User: The target is a NIF family HAD-type phosphatase from Enterobacterales.

Target sequence: MKAIVFDLDNTLFKTDNCQPYLRSRAGREVISKLITDGTVTVTPIHERMVPFVNELVGNEKCDVYIFSDSPKDYCLSILKKYKLKIDDDNVYGSQHKPTAEDAQILEDYDGVVVVGDSP

Starting minibinder: QRERFTINLRNFLVDYLEKNFGDFYRLSPEEFEELLEEDPELLARAADALFAYLKQFVDQPSQ

Predicted starting complex, target first:
Amino acid sequence: MKAIVFDLDNTLFKTDNCQPYLRSRAGREVISKLITDGTVTVTPIHERMVPFVNELVGNEKCDVYIFSDSPKDYCLSILKKYKLKIDDDNVYGSQHKPTAEDAQILEDYDGVVVVGDSP
Amino acid sequence: QRERFTINLRNFLVDYLEKNFGDFYRLSPEEFEELLEEDPELLARAADALFAYLKQFVDQPSQ
């Protein structure tokens, strides 16, 4: 069993237009609604990203995770809008403080690949 | 016995470009962003290479 861990912002989706909202407490409280109702639109980083990630999610040989510095409800709103089938329990947002338990969820996999955009 | 790999998307794309298009793709961060914006085929081909890598990684036997 393998694990694939994606970052969301500028890895799966172009999210530069979300960044002004994510920088403030008030913005973080509304961004999920604005994505859901279409006021703020995000696009996949690549046209094949959503079908590809969903292919991985449907593969019984791996589990797919999101680890993001952005709020979990923001991540989930984007996943729902684009019908990415990643389990909500596998999405870790900024409200999850890094703990030994978070590191431990990956300990039992035969291999882990982490995909991100940051250095 | 666990295998852990980290793929930085930017570095993956640079390595793909160097491997497939030769050695003149030494770009500043600004030049790299401009290249991706001007040539979406490069981004698509690099994304396809990433997809192929991840598929092989998942399909590898655990032994």
């Amino acid at each position: 069993m393998k694990a694939i861990v994606f970052d969301l912002d500028n890895t799966l989706f172009k999210t530069d237009n979300c960044q002004p909202y994510l920088r403030s407490r008030a913005g973080r409280e509304v961004i999920s609604k604005l994505i859901t109702d279409g006021t703020v639109t995000v696009t996949p980083i690549h046209e094949r990203m959503v079908p590809f990630v969903n292919e991985l999610v449907g593969n019984e040989k791996c589990d797919v995770y999101i680890f993001s510095d952005s709020p979990k409800d923001y991540c989930l709103s984007i996943l729902k809008k684009y019908k990415l089938k990643i389990d909500d329990d596998n999405v870790y947002g900024s409200q999850h403080k890094p703990t030994a338990e978070d590191a431990q969820i990956l300990e039992d996999y035969d291999g882990v690949v982490v995909v991100g955009d940051s250095p | 016995q666990r295998e852990r790999f980290t793929i930085n998307l930017r570095n993956f794309l640079v390595d793909y470009l160097e491997k497939n298009f030769g050695d003149f793709y030494r770009l500043s961060p600004e030049e790299f962003e401009e290249l991706l914006e001007e040539d979406p085929e490069l981004l698509a081909r690099a994304a396809d290479a990433l997809f192929a890598y991840l598929k092989q990684f998942v399909d590898q036997p655990s032994q």

Model: All structures and binding outcomes here are computed estimates, and none has been measured.

User: In the first step, is the target predicted to be bound less tightly after the binder replacements A47I and L50F?

Model: No, more tightly, so this becomes the baseline. Both sit in the binder's third helix. I47 keeps alanine's contact with target H46 and reaches F52, while F50 rests against target V115, which leucine only grazed. The larger side chains probably fill hydrophobic space, though their contributions cannot be separated.

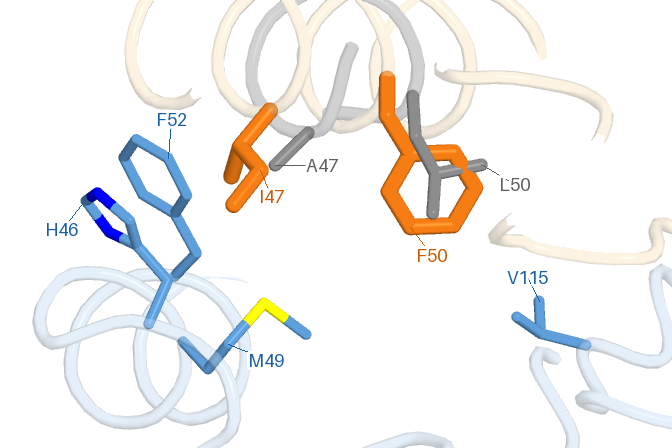
A47I and L50F near target H46, M49, F52 and V115, with old side chains gray, new ones orange and target residues blue. These views use one predicted model apiece and draw its polar contacts as dashes; the description keeps to bonds found in a majority of the models.

User: Does S62P give stronger predicted binding than the baseline?

Model: No, it about matches the baseline, which stays. In the binder's tail, proline lies against target D110 much as serine did. Binder F57 loses a backbone hydrogen bond to target K2, at no evident cost.

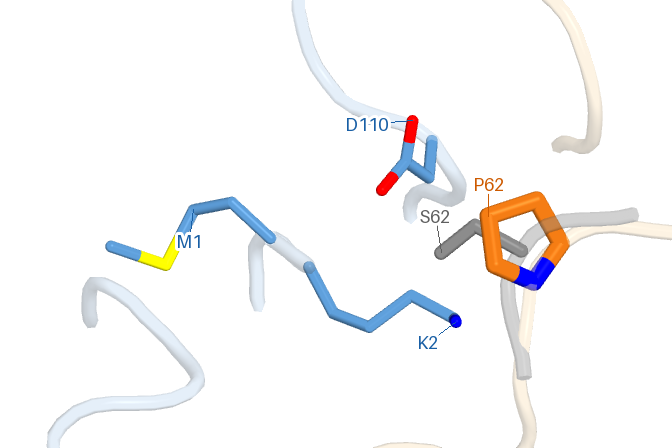
S62P beside target M1, K2 and D110.

User: What happens to predicted binding with F5I?

Model: It goes up, and I5 is kept. This strand position retains its backbone hydrogen bonds to target V112 and V114 and its contact with V113. Nearby, binder F50 gains target F6, and binder L54 regains target V113. Beta-branched isoleucine suits strands and may let those neighbours settle closer.

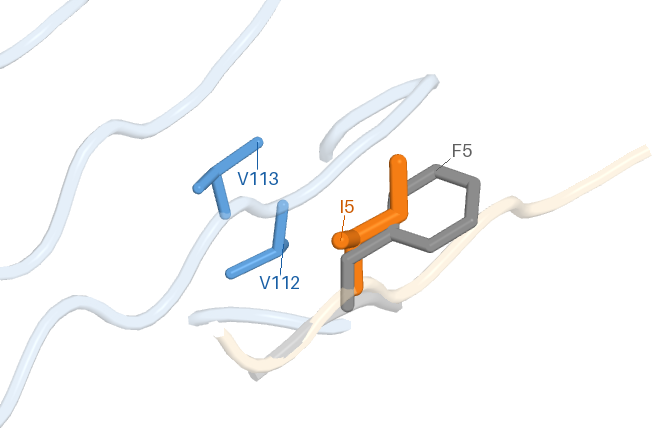
F5I beside target V112 and V113.

User: Do R4F and T6R compromise recognition of the target?

Model: No, predicted recognition is essentially unaffected, so neither is kept. The old strand residues hardly reached the target. F4 now covers target A100, E101, V112 and V114, and R6 forms a salt bridge with E101. Losses elsewhere, including binder F50's contact with target F6, may offset this.

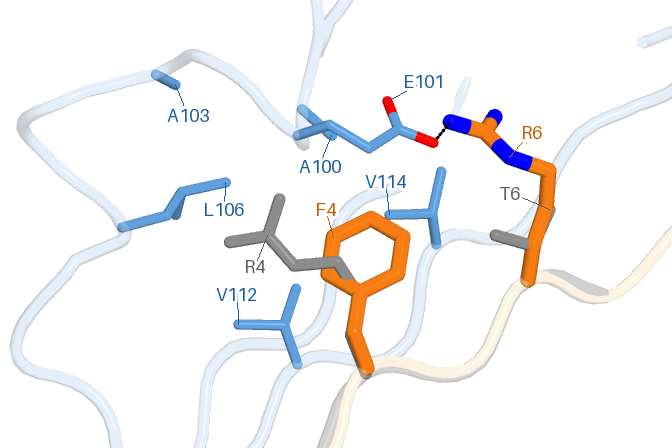
R4F and T6R near target A100, E101, V112 and V114.

User: Are D48E, L54A and F57N likely to hurt the interaction?

Model: Yes, severely in the prediction, and they are dropped. No reliable bound arrangement emerges. In the baseline's third helix, D48 pairs with target R48, L54 nestles against target I4, F6 and V113, and F57 spans target K2, I4 and G111 to V113. Removing so much hydrophobic bulk is a plausible cause, but no replacement is isolated.

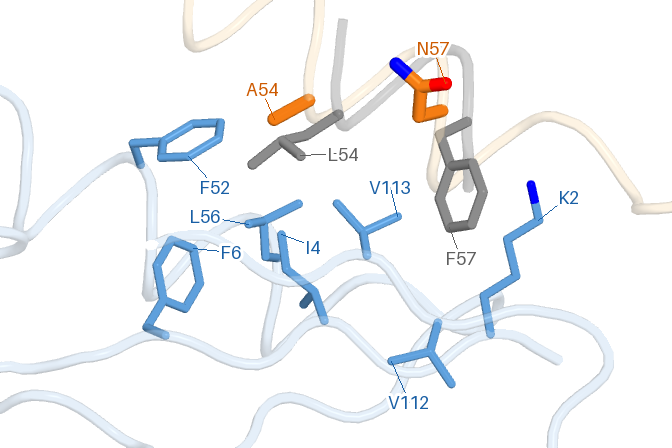
F57N and L54A near target K2, I4, F6, F52 and V113.

User: Is the target expected to be held less tightly after Q1P, R4F and A44S?

Model: No, more tightly, and all three join the baseline. At the binder's tip, glutamine only brushed target D110, whereas P1 leans on E107 and V112. F4 covers target V112 and V114. In the third helix, S44 hydrogen-bonds to target H46 and R48, which alanine scarcely met. R4F brought no gain alongside T6R, so it cannot simply take the credit.

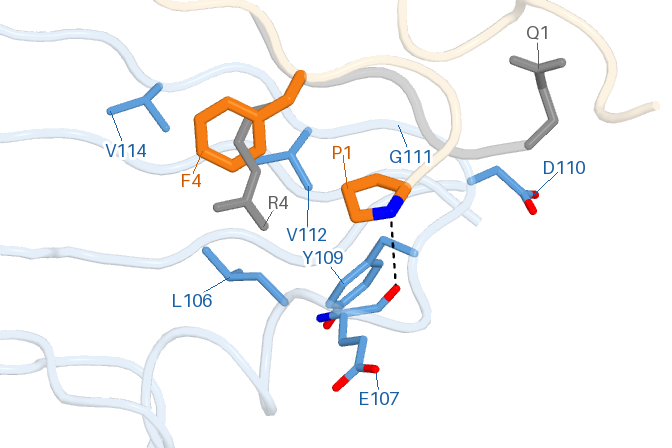
Q1P and R4F near target E107, D110, V112 and V114, with the old binder laid onto the new pose.

User: Do T6R and S62P strengthen modelled binding?

Model: No, it stays level, and the baseline stands. R6 again bridges to target E101, while P62 trades serine's hydrogen bond to target D110 for simple contact. An exposed salt bridge may be worth little, since water competes for both charges.

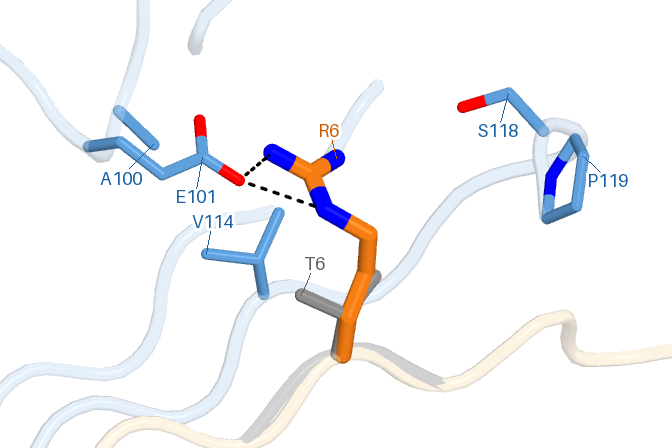
T6R near target A100, E101 and V114.

User: What happens to binding with N8D, L54F and F57I?

Model: It likely falls sharply, so the baseline stays. At the strand's end, N8 hydrogen-bonded to target D117's backbone; D8 bonds to S118 but puts a negative charge beside D117. F54 reaches target L56 and V115 but loses F6, and I57 gives up phenylalanine's broad hydrophobic contact. Repulsion and poorer fit could both contribute.

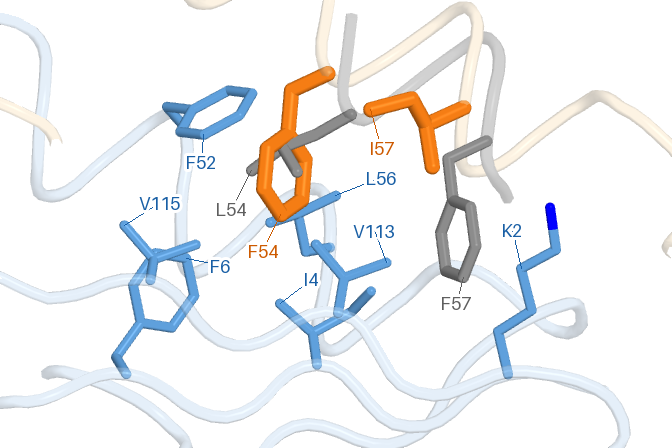
L54F and F57I near target K2, I4, F6, L56 and V115.

User: Do I7Y and F57W compromise recognition?

Model: Yes, predicted recognition suffers badly, and both are discarded. Y7 preserves isoleucine's backbone bonds to target V114 and G116 and its contact with V113. However, W57 loses target I4, and binder L54 loses target I4 and F6. The bigger rings may crowd the helix off this hydrophobic patch.

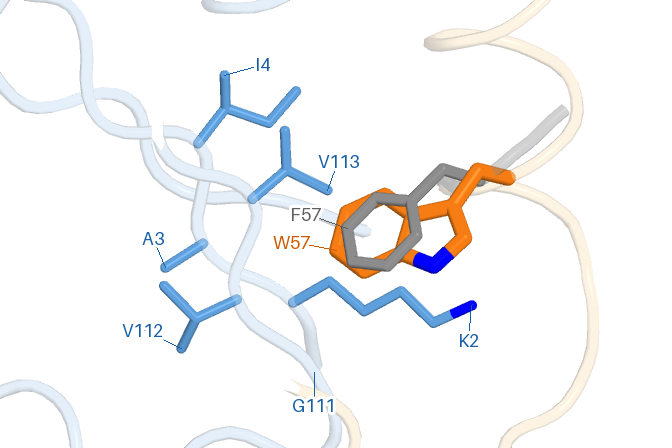
F57W beside target K2, I4, V112 and V113.

User: Are I7M and L9E likely to hurt?

Model: Yes, the predicted loss is large, so neither is kept. The binder shifts. M7 loses the backbone bond to target V114 and moves toward T11, M49 and V115. At the start of the first helix, L9 touched target T11 and bonded to G116, but E9 merely skims K14. A flexible side chain and a new charge may unsettle the strand pairing.

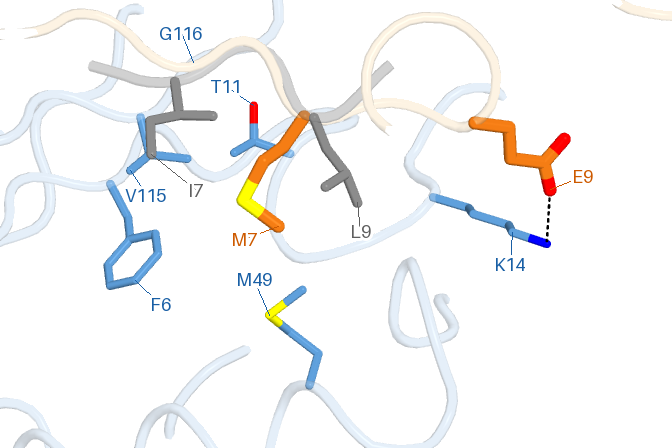
I7M and L9E near target T11, K14, M49, V115 and G116, with the old binder laid onto the new pose.

User: Is the target predicted to be bound less tightly after T6R, L43K and K55R?

Model: No, more tightly, making this the baseline. R6 bridges to target E101. In the third helix, K43 keeps leucine's contact with target H46 and adds a hydrogen bond to I45's backbone, despite the like charge of target K14 nearby. R55, like lysine, meets target F52 and E55. Since T6R gave no gain in earlier combinations, the helix replacements may matter more.

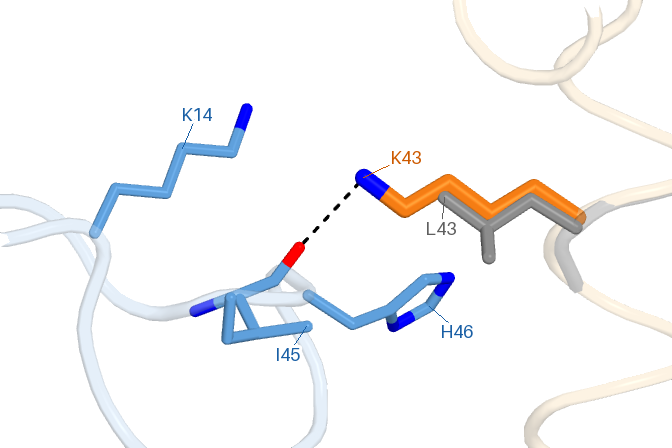
L43K beside target K14, I45 and H46.

User: Do K43F, F51M and Q60R bring stronger predicted binding?

Model: No, it is about equal, and the baseline holds. F43 stays on target H46, shedding both the I45 bond and the repulsion from K14. M51, in the same helix, keeps target R48 and F52 but loses M49, which binder F50 picks up. R60 preserves the tail's backbone bond to target K2. These trades may cancel.

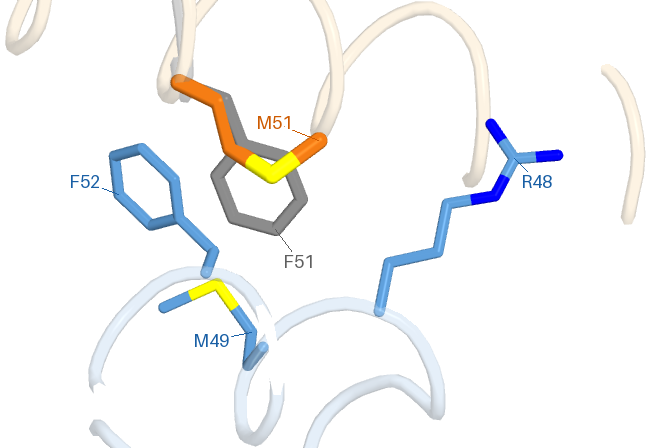
F51M beside target R48, M49 and F52.

User: What happens to binding with D59A?

Model: It likely stays put, so D59 remains. Alanine removes the salt bridge from the third helix's end to target K61, suggesting that this peripheral pair contributes little.

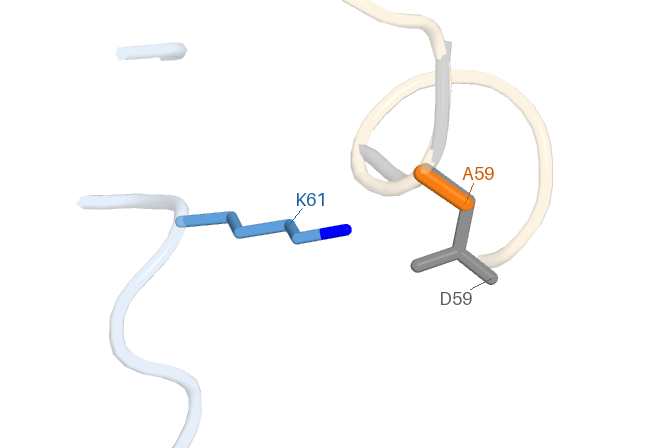
D59A beside target K61.

User: Do R10P, F21V and S62P compromise recognition?

Model: No, predicted recognition improves, and all are carried forward. P10 rests on target D117, where arginine had no lasting contact. Position 21, also in the first helix, makes no steady target contact either way. P62 exchanges a bond to target M1 for contact with D110. S62P was neutral alone, so P10 stiffening the helix's start is one possible explanation.

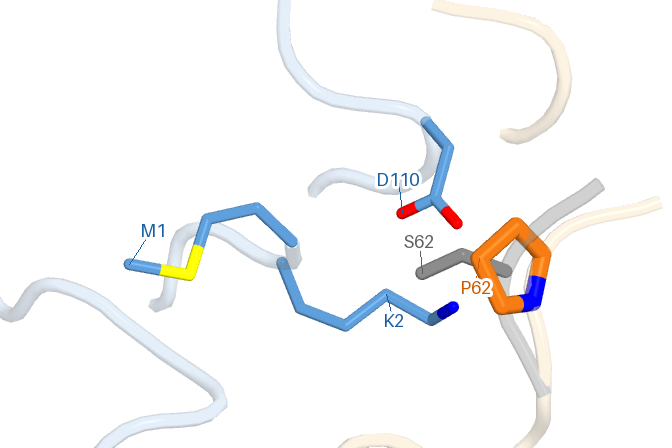
S62P near target M1, K2 and D110.

User: Are I47A and L54Q likely to hurt?

Model: Yes, the prediction is far worse, with no dependable placement of the binder, so both are dropped. I47 lay against target H46, and L54 against target I4, F6, F52 and V113. The starting design docked with A47, which casts more suspicion on polar glutamine in that oily pocket.

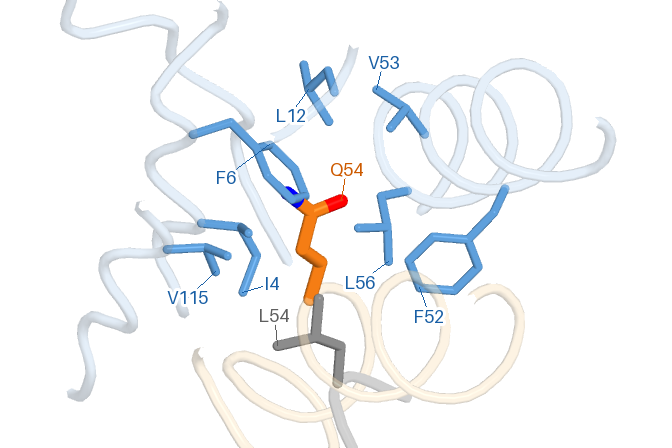
L54Q near target I4, F6, F52 and V115, with the variant laid onto the earlier design's pose.

User: Is the target expected to be bound less tightly after R2D, E38T and Q60R?

Model: No, about equally, leaving the baseline unchanged. Loop positions 2 and 60 still bond to target D110 and K2 through the backbone, which probably explains their tolerance. Position 38, in the second helix, has no lasting target contact before or after.

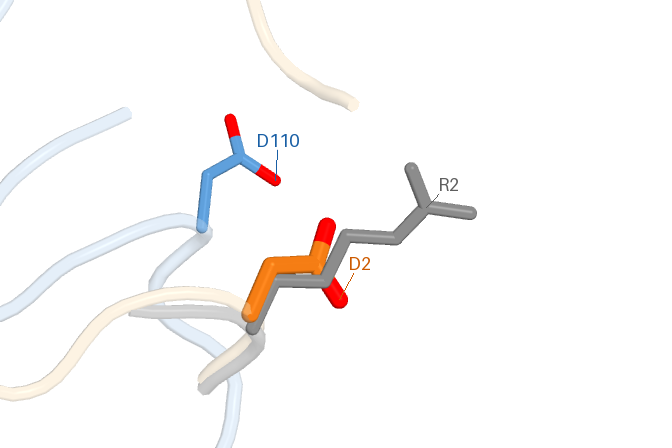
R2D beside target D110.

User: Do D48I and L54K strengthen predicted binding?

Model: No, it weakens greatly, and neither is kept. No credible complex emerges. I48 cannot form aspartate's salt bridge with target R48, and K54 would bury a charge among target I4, F6, F52 and V113. Either could be costly.

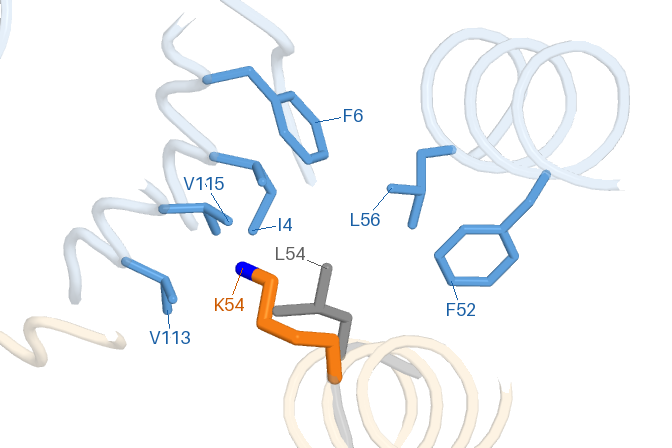
L54K near target I4, F6, F52 and V113.

User: Which design is best overall, and what does this target want?

Model: The baseline reached with R10P, F21V and S62P, which is predicted to bind far better than the start: PREFIRINLPNFLVDYLEKNVGDFYRLSPEEFEELLEEDPELKSRAIDAFFAYLRQFVDQPPQ

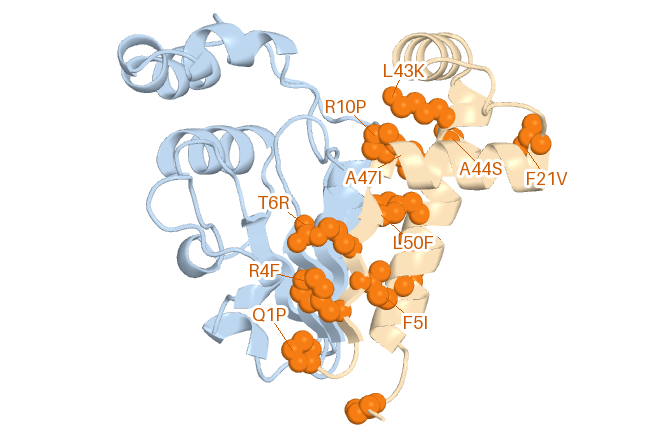
The whole final complex, with the target pale blue, the binder pale orange and side chains that differ from the start as orange spheres.

The predictions favor a binder strand, around positions 3 to 9, that pairs through its backbone with target D110 to G116. Beta-branched I5 and I7 suit target V113 and V115, with neutral N8 beside target D117 and hydrophobic L9 following.

They also favor a helix covering the target's hydrophobic face: I47 at target H46, F50 at V115, F51 at M49 and F52, L54 among I4, F6, F52 and V113, and F57 over I4 and V112. Polar binder residues such as S44, D48 and R55 suit the rim, while positions 2, 59, 60 and 62 tolerate change.

Avoid shrinking, enlarging or adding polarity at binder positions 54 and 57, replacing I7, or putting acids at 8 and 9. Every such variant is predicted to bind far worse, although each carried other replacements too.